Scientist: Which surface of the toxin YoeB does this nanobody cover?

Colleague: A mostly helical face with a short strand beside it, mixing aromatic and aliphatic side chains with charged ones. The structures and binding effects here may be plausible, but all are computed, not measured.

Scientist: The target sequence is: MRISFTSHAWGDYTYWAESDRKMVKRINKLIDDTMRDPFKGIGKPEPLKGDLSGYWSRRIDDTHRLVYKPTDDELIIVQARYHY

The starting nanobody is: EVQLVESGGGVVQPGGSLRLSCAASGFKISEAVMYWYRQAAGIERELIAAILASGGQAYVDSVKGRFTISRDNSENTMYLQMNSLRAEDTGLYYCATFLQKSGSSDKRYWGQGTLVTVSS

Co-folded model of the target and the binder:
């Protein structure tokens, strides 16, 4: 399964990589675990509702969420900063 | 001592290909997240690709489908295969990583860069 970032999510990821090495390390661990199993693991994976139906969330910390959509061929990351 | 040494840059025509190497020493690349950055003249460095410890690969949209990041753990070397090169790909290419030791701050490490020039 490939990783795909939207332009927004890439901006979030790049922000962390440049400004907070501990945060990008946490995000990398969440992504690796999500690649292993999109629905179970660290960060309390939860399905989202409403306009975000089909997307999932994992907690980066109290403020920030990793938001993603698993598909058959790829893991699409749509957000890695702030809350949705 | 942690070192990253890029190689494989050169001059190539549009539509051509190059393969960059990043030889690592002082740590195992199999246990790190490795990055490729590029810097065009007068512009800040841009993160263009990453390979996670799991082997997962990520790319900026402008290189997706044309560039492939990979690594050879037995040679402790990361690669960037660049196909369908365009003039806007011209720049200085760096590899980078973050390394953390228990109880200490993460530190970012950079190579010296390898120059890629795409011109007719």
């Amino acid at each position: 399964m490939r990783i795909s970032f939207t332009s927004h999510a890439w901006g979030d990821y790049t922000y962390w990589a440049e400004s907070d090495r501990k945060m990008v390390k946490r995000i990398n661990k969440l992504i690796d675990d999500t690649m292993r199993d999109p629905f179970k693991g660290i960060g309390k994976p939860e399905p989202l509702k409403g306009d975000l139906s089909g997307y999932w969330s994992r907690r980066i910390d109290d403020t920030h969420r990793l938001v993603y959509k698993p598909t058959d061929d790829e893991l699409i990351i749509v957000q890695a900063r702030y809350h949705y | 001592e942690v070192q990253l040494v890029e190689s494989g840059g050169g001059v190539v025509q549009p539509g051509g290909s190059l393969r960059l190497s990043c030889a690592a020493s002082g740590f195992k690349i199999s246990e790190a997240v490795m990055y490729w950055y590029r810097q065009a003249a007068g512009i800040e460095r841009e993160l263009i690709a990453a390979i996670l410890a799991s082997g997962g690969q990520a790319y900026v949209d402008s290189v997706k489908g044309r560039f492939t990041i990979s690594r050879d753990n037995s040679e402790n070397t990361m690669y960037l295969q660049m196909n369908s090169l365009r003039a806007e790909d011209t720049g200085l290419y760096y590899c980078a990583t973050f390394l953390q030791k228990s109880g200490s701050s993460d530190k970012r490490y950079w190579g010296q860069g390898t120059l890629v020039t795409v011109s007719s």

Both are numbered sequentially, without an antibody scheme. The first round changes the binder's V to N at position 33 in CDR1, plus D to Q at position 106 and R to D at position 108 in CDR3. What happens?

Colleague: It ranks far worse. Originally, V33 rests against target N28 and D106 against target R21, while R108 forms a salt bridge with target E18 and a hydrogen bond to the backbone of target A17. An aspartate at 108 might repel E18, but the variant cannot be placed reliably, and this round cannot separate the mutations.

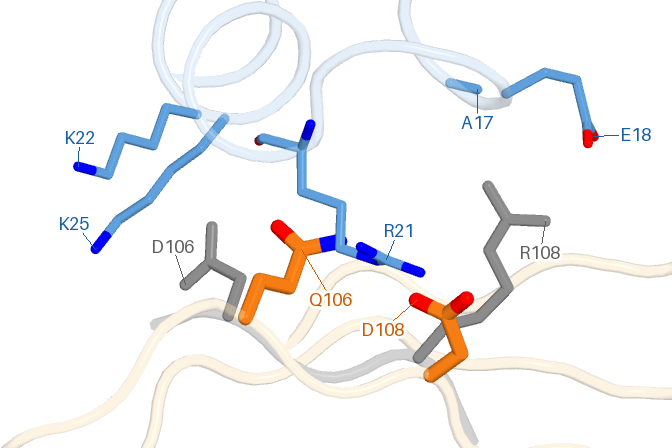
D to Q at position 106 and R to D at position 108, overlaid on the earlier pose near target A17, E18 and R21, with old side chains gray, new ones orange and target residues blue. Here and below, any dashes link polar atoms that lie close in one sampled model; the text goes by what most predictions agree on, which may be fewer bonds.

Scientist: From the start again, what about G to Y at position 56 in CDR2, D to R at position 106 and K to V at position 107?

Colleague: Computed binding goes down sharply, with no dependable pose. G56 originally grazes target I3, while D106 and, marginally, K107 meet target R21. Arginine beside arginine could be repulsive, and tyrosine may not fit where glycine does.

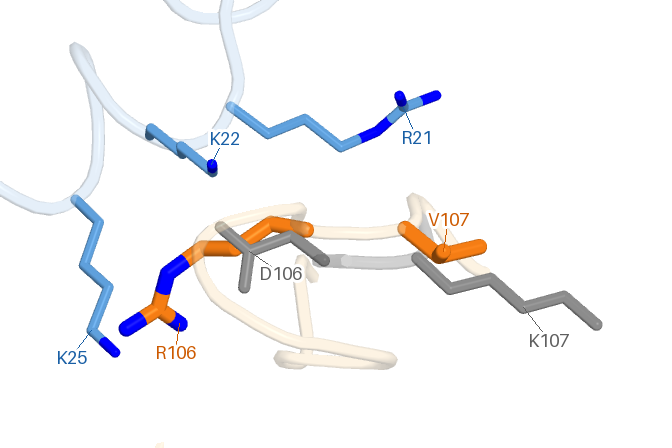
D to R at position 106 and K to V at position 107, overlaid on the earlier pose near target R21, K22 and K25.

Scientist: And V to N at position 33 alone?

Colleague: That is predicted to weaken binding greatly. Valine's contact with target N28 gives way to an uncertain placement of the whole binder. The position may prefer a compact, beta-branched side chain.

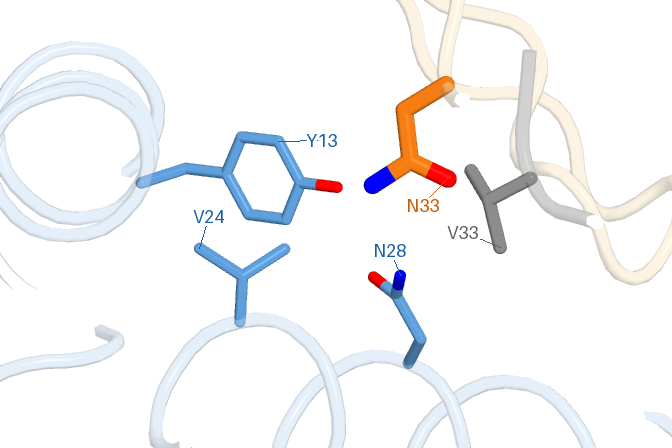
V to N at position 33, with target Y13, V24 and N28.

Scientist: How about V to T at position 33, A to V at position 53 in CDR2 and K to E at position 107?

Colleague: This ranks far better and becomes the incumbent, the design that subsequent mutations build on. Threonine keeps valine's branched shape and its contact with target N28, adding a hydrogen bond to it. Position 53 still only brushes target D32, and E107 has no stable contact, though removing a positive charge near target R21 may help. Elsewhere, binder L52 reaches target I3, and binder S54 and D106 gain backbone hydrogen bonds with target D32 and R21, respectively. No single mutation can take the credit.

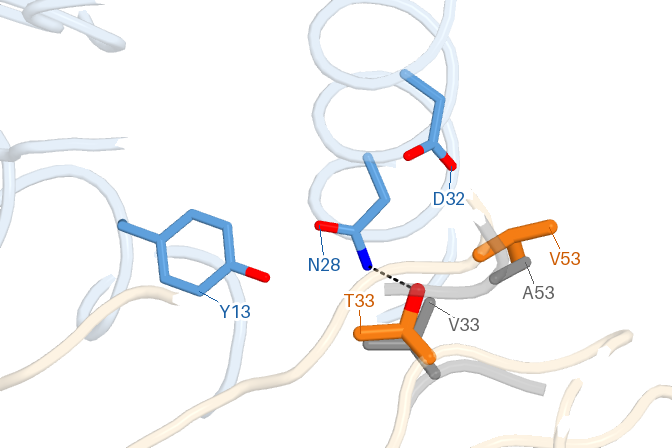
V to T at position 33 and A to V at position 53, with target Y13, N28 and D32.

Scientist: What does L to N at position 52, in CDR2, do?

Colleague: The modelled interaction gets much weaker. Leucine nestles against target I3, I31 and D32, whereas the asparagine variant finds no convincing pose. A polar amide is probably a poor partner for those isoleucines.

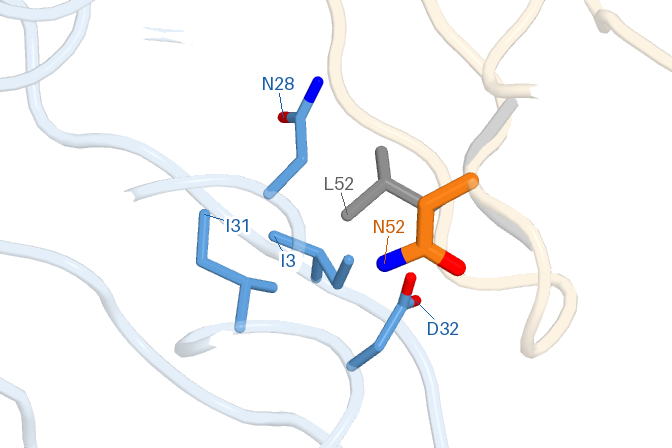
L to N at position 52, overlaid on the earlier pose near target I3, N28, I31 and D32.

Scientist: What about S to I at position 54 and Y to W at position 59, both in CDR2, with R to Y at position 108?

Colleague: Together they are computed to be highly unfavorable, and the pose is uncertain. Isoleucine lacks the hydroxyl that S54 offers target D32, and tyrosine may not reproduce R108's hydrogen bond to the backbone of target A17. Y59 only skims target W10, but its replacement could also contribute.

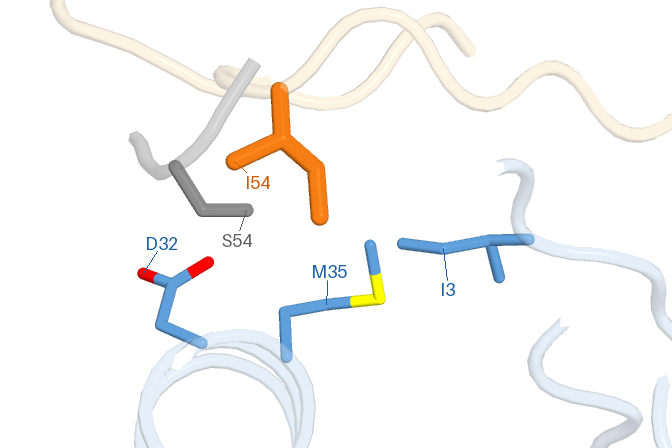
S to I at position 54, with target I3, D32 and M35.

Scientist: And G to R at position 56?

Colleague: It ranks far worse. Where glycine hardly reaches target I3 and M35, arginine lies against both and forms a salt bridge with target D32. Some contacts also appear elsewhere, but the binder loses T33's packing against target N28, L52's against target I3, and S54's backbone hydrogen bond with target D32. Accommodating arginine may cost more than its new contacts repay.

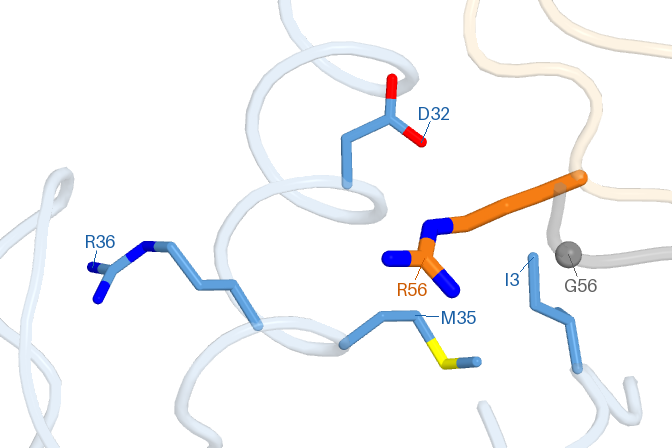
G to R at position 56, with target I3, D32, M35 and R36.

Scientist: What follows from D to H at position 106?

Colleague: Computed binding falls steeply. In the incumbent, D106 has a backbone hydrogen bond with target R21 and a salt bridge with target K25. The histidine variant has no reliable placement, plausibly because this basic patch favors a negative charge.

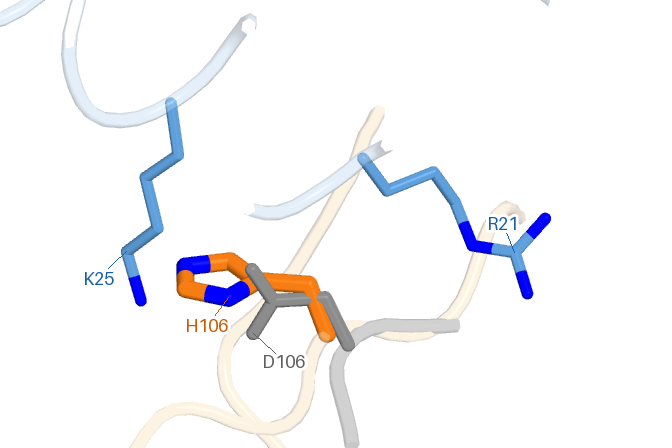
D to H at position 106, overlaid on the earlier pose near target R21 and K25.

Scientist: How does A to Y at position 58, in CDR2, fare?

Colleague: It is predicted to weaken binding substantially. Alanine already sits against target F5, so there may be no room for a ring, although no trustworthy pose emerges to confirm that.

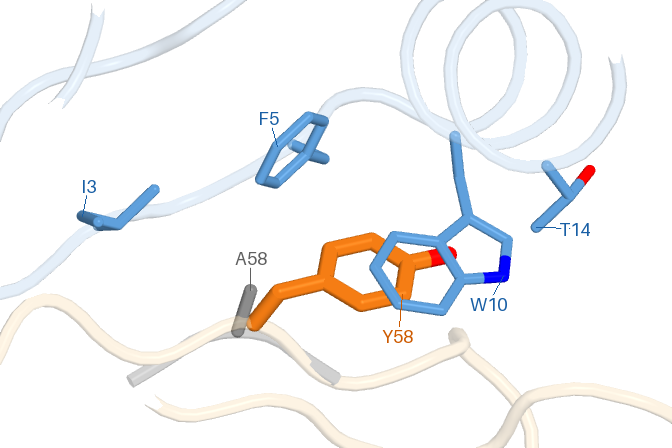
A to Y at position 58, overlaid on the earlier pose near target I3, F5, W10 and T14.

Scientist: And G to Y at position 56 on its own?

Colleague: That ranks far below the incumbent. Glycine's faint contact with target I3 and M35 gives way to an unsettled pose. As with arginine, bulk may be the trouble, or the loop may need glycine's backbone freedom.

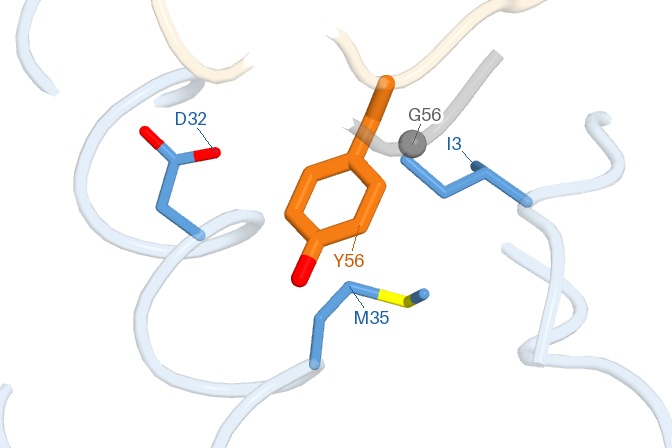
G to Y at position 56, with target I3, D32 and M35.

Scientist: What about F to I at position 98, in CDR3?

Colleague: The modelled interaction gets stronger, and this becomes the incumbent. Phenylalanine leans on target R21 and V24, while isoleucine leans on R21 and K25. The smaller aliphatic group may fit better against the hydrocarbon stems of those basic residues.

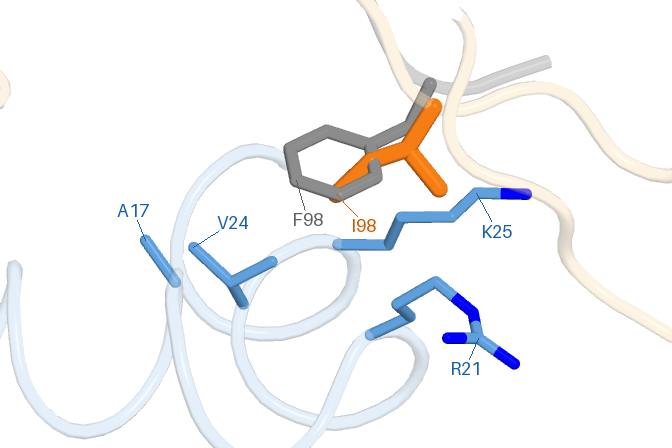
F to I at position 98, with target A17, R21, V24 and K25.

Scientist: In the same loop, S to G at position 104?

Colleague: The ranking is essentially unchanged, so the incumbent keeps serine. It only grazes target K22, and glycine makes no lasting contact, so there is apparently little to lose.

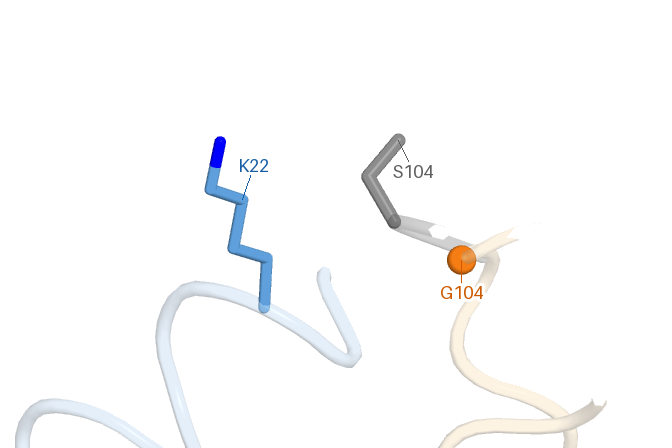
S to G at position 104, with target K22.

Scientist: What happens with Y to F at position 35 in CDR1, V to A at position 53 and G to A at position 56?

Colleague: Computed binding goes far down. Y35 lies against target Y13 and hydrogen-bonds to target Y13 and N28. Phenylalanine, lacking the hydroxyl, merely brushes target Y13 and A17, and neither alanine holds a steady contact. Despite some gains elsewhere, binder T33, S54 and I98 lose contacts. The missing hydroxyl is a reasonable suspect, but this round does not isolate it.

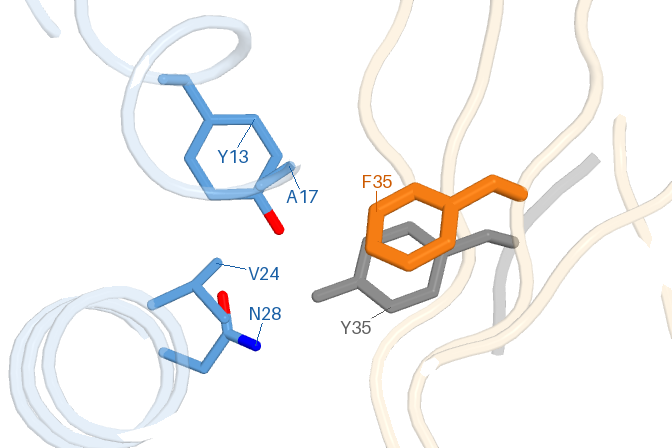
Y to F at position 35, with target Y13, A17, V24 and N28.

Scientist: And Q to L at position 57 in CDR2, S to W at position 104 and E to D at position 107?

Colleague: The combination is computed to be strongly unfavorable. The old residues only skim target I3, K22 and R21, respectively, and the new ones make no stable contacts. The binder shifts its pose, but the local contacts do not explain so large a drop.

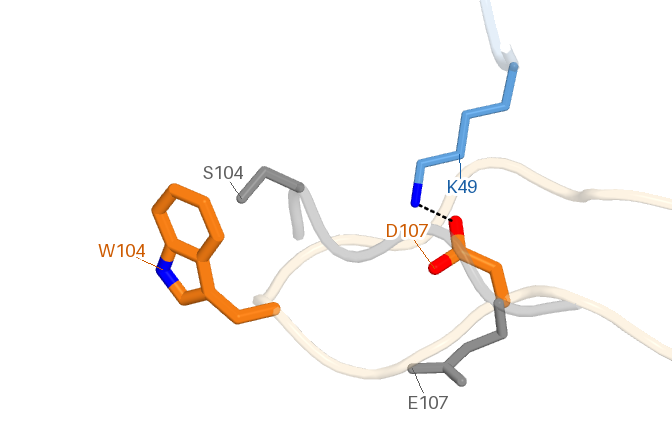
S to W at position 104 and E to D at position 107, with the old binder overlaid on the new pose and target K49 drawn.

Scientist: How about Q to T at position 57?

Colleague: Computed binding stays about level, and the incumbent stands. Either residue makes only glancing contact with target I3. Binder K64 loses its hydrogen bond to the backbone of target F5, without evident cost.

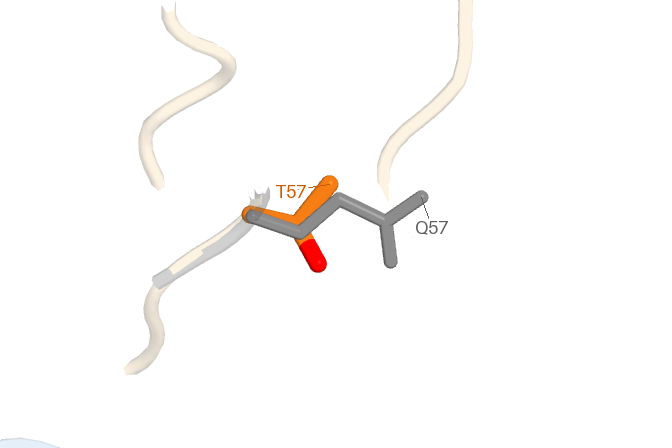
Q to T at position 57, with no target residue close enough to draw.

Scientist: And L to D at position 52?

Colleague: The modelled interaction becomes far weaker. Leucine fits against target I3, N28, I31 and D32, and the aspartate variant cannot be placed with confidence. Like asparagine, it probably sacrifices hydrophobic packing, and its charge may also repel D32.

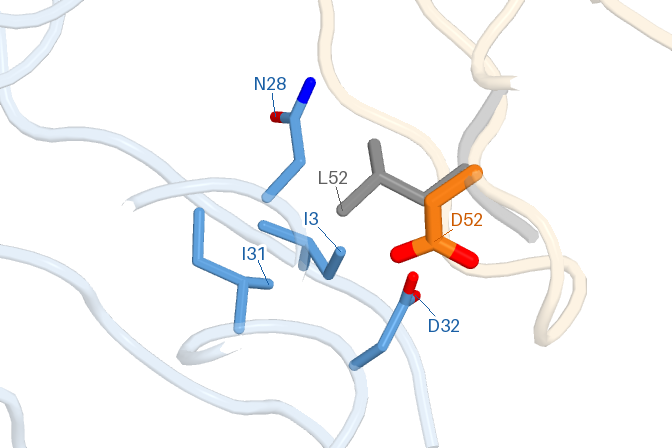
L to D at position 52, overlaid on the earlier pose near target I3, N28, I31 and D32.

Scientist: Which design is best overall?

Colleague: The one carrying V to T at position 33, A to V at position 53, F to I at position 98 and K to E at position 107. It ranks far better than the start, and its interface is confidently predicted.

Its sequence is: EVQLVESGGGVVQPGGSLRLSCAASGFKISEATMYWYRQAAGIERELIAAILVSGGQAYVDSVKGRFTISRDNSENTMYLQMNSLRAEDTGLYYCATILQKSGSSDERYWGQGTLVTVSS

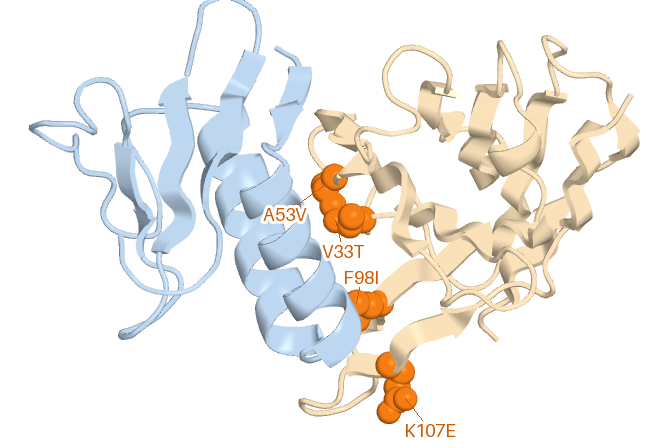
The whole final complex, with the target pale blue, the binder pale orange and side chains that differ from the start as orange spheres.

Scientist: So what does this target want from a binder?

Colleague: The predictions favor hydrophobic leucine at 52 against target I3 and I31, an acid at 106 beside target K25, and isoleucine over phenylalanine at 98. Position 33 appears to suit a small, beta-branched residue against target N28.

The favored design also keeps hydrogen bonds from binder Y35, S54 and R108, though these positions change only in combinations. Its unmutated framework contributes too: L47 and V60 cover target W10, and D61 hydrogen-bonds to target S7.

The predictions argue against asparagine or aspartate at 52, asparagine at 33, giving up the negative charge at 106, and bulk at 56 or 58, where glycine and alanine rank far above the larger residues tried.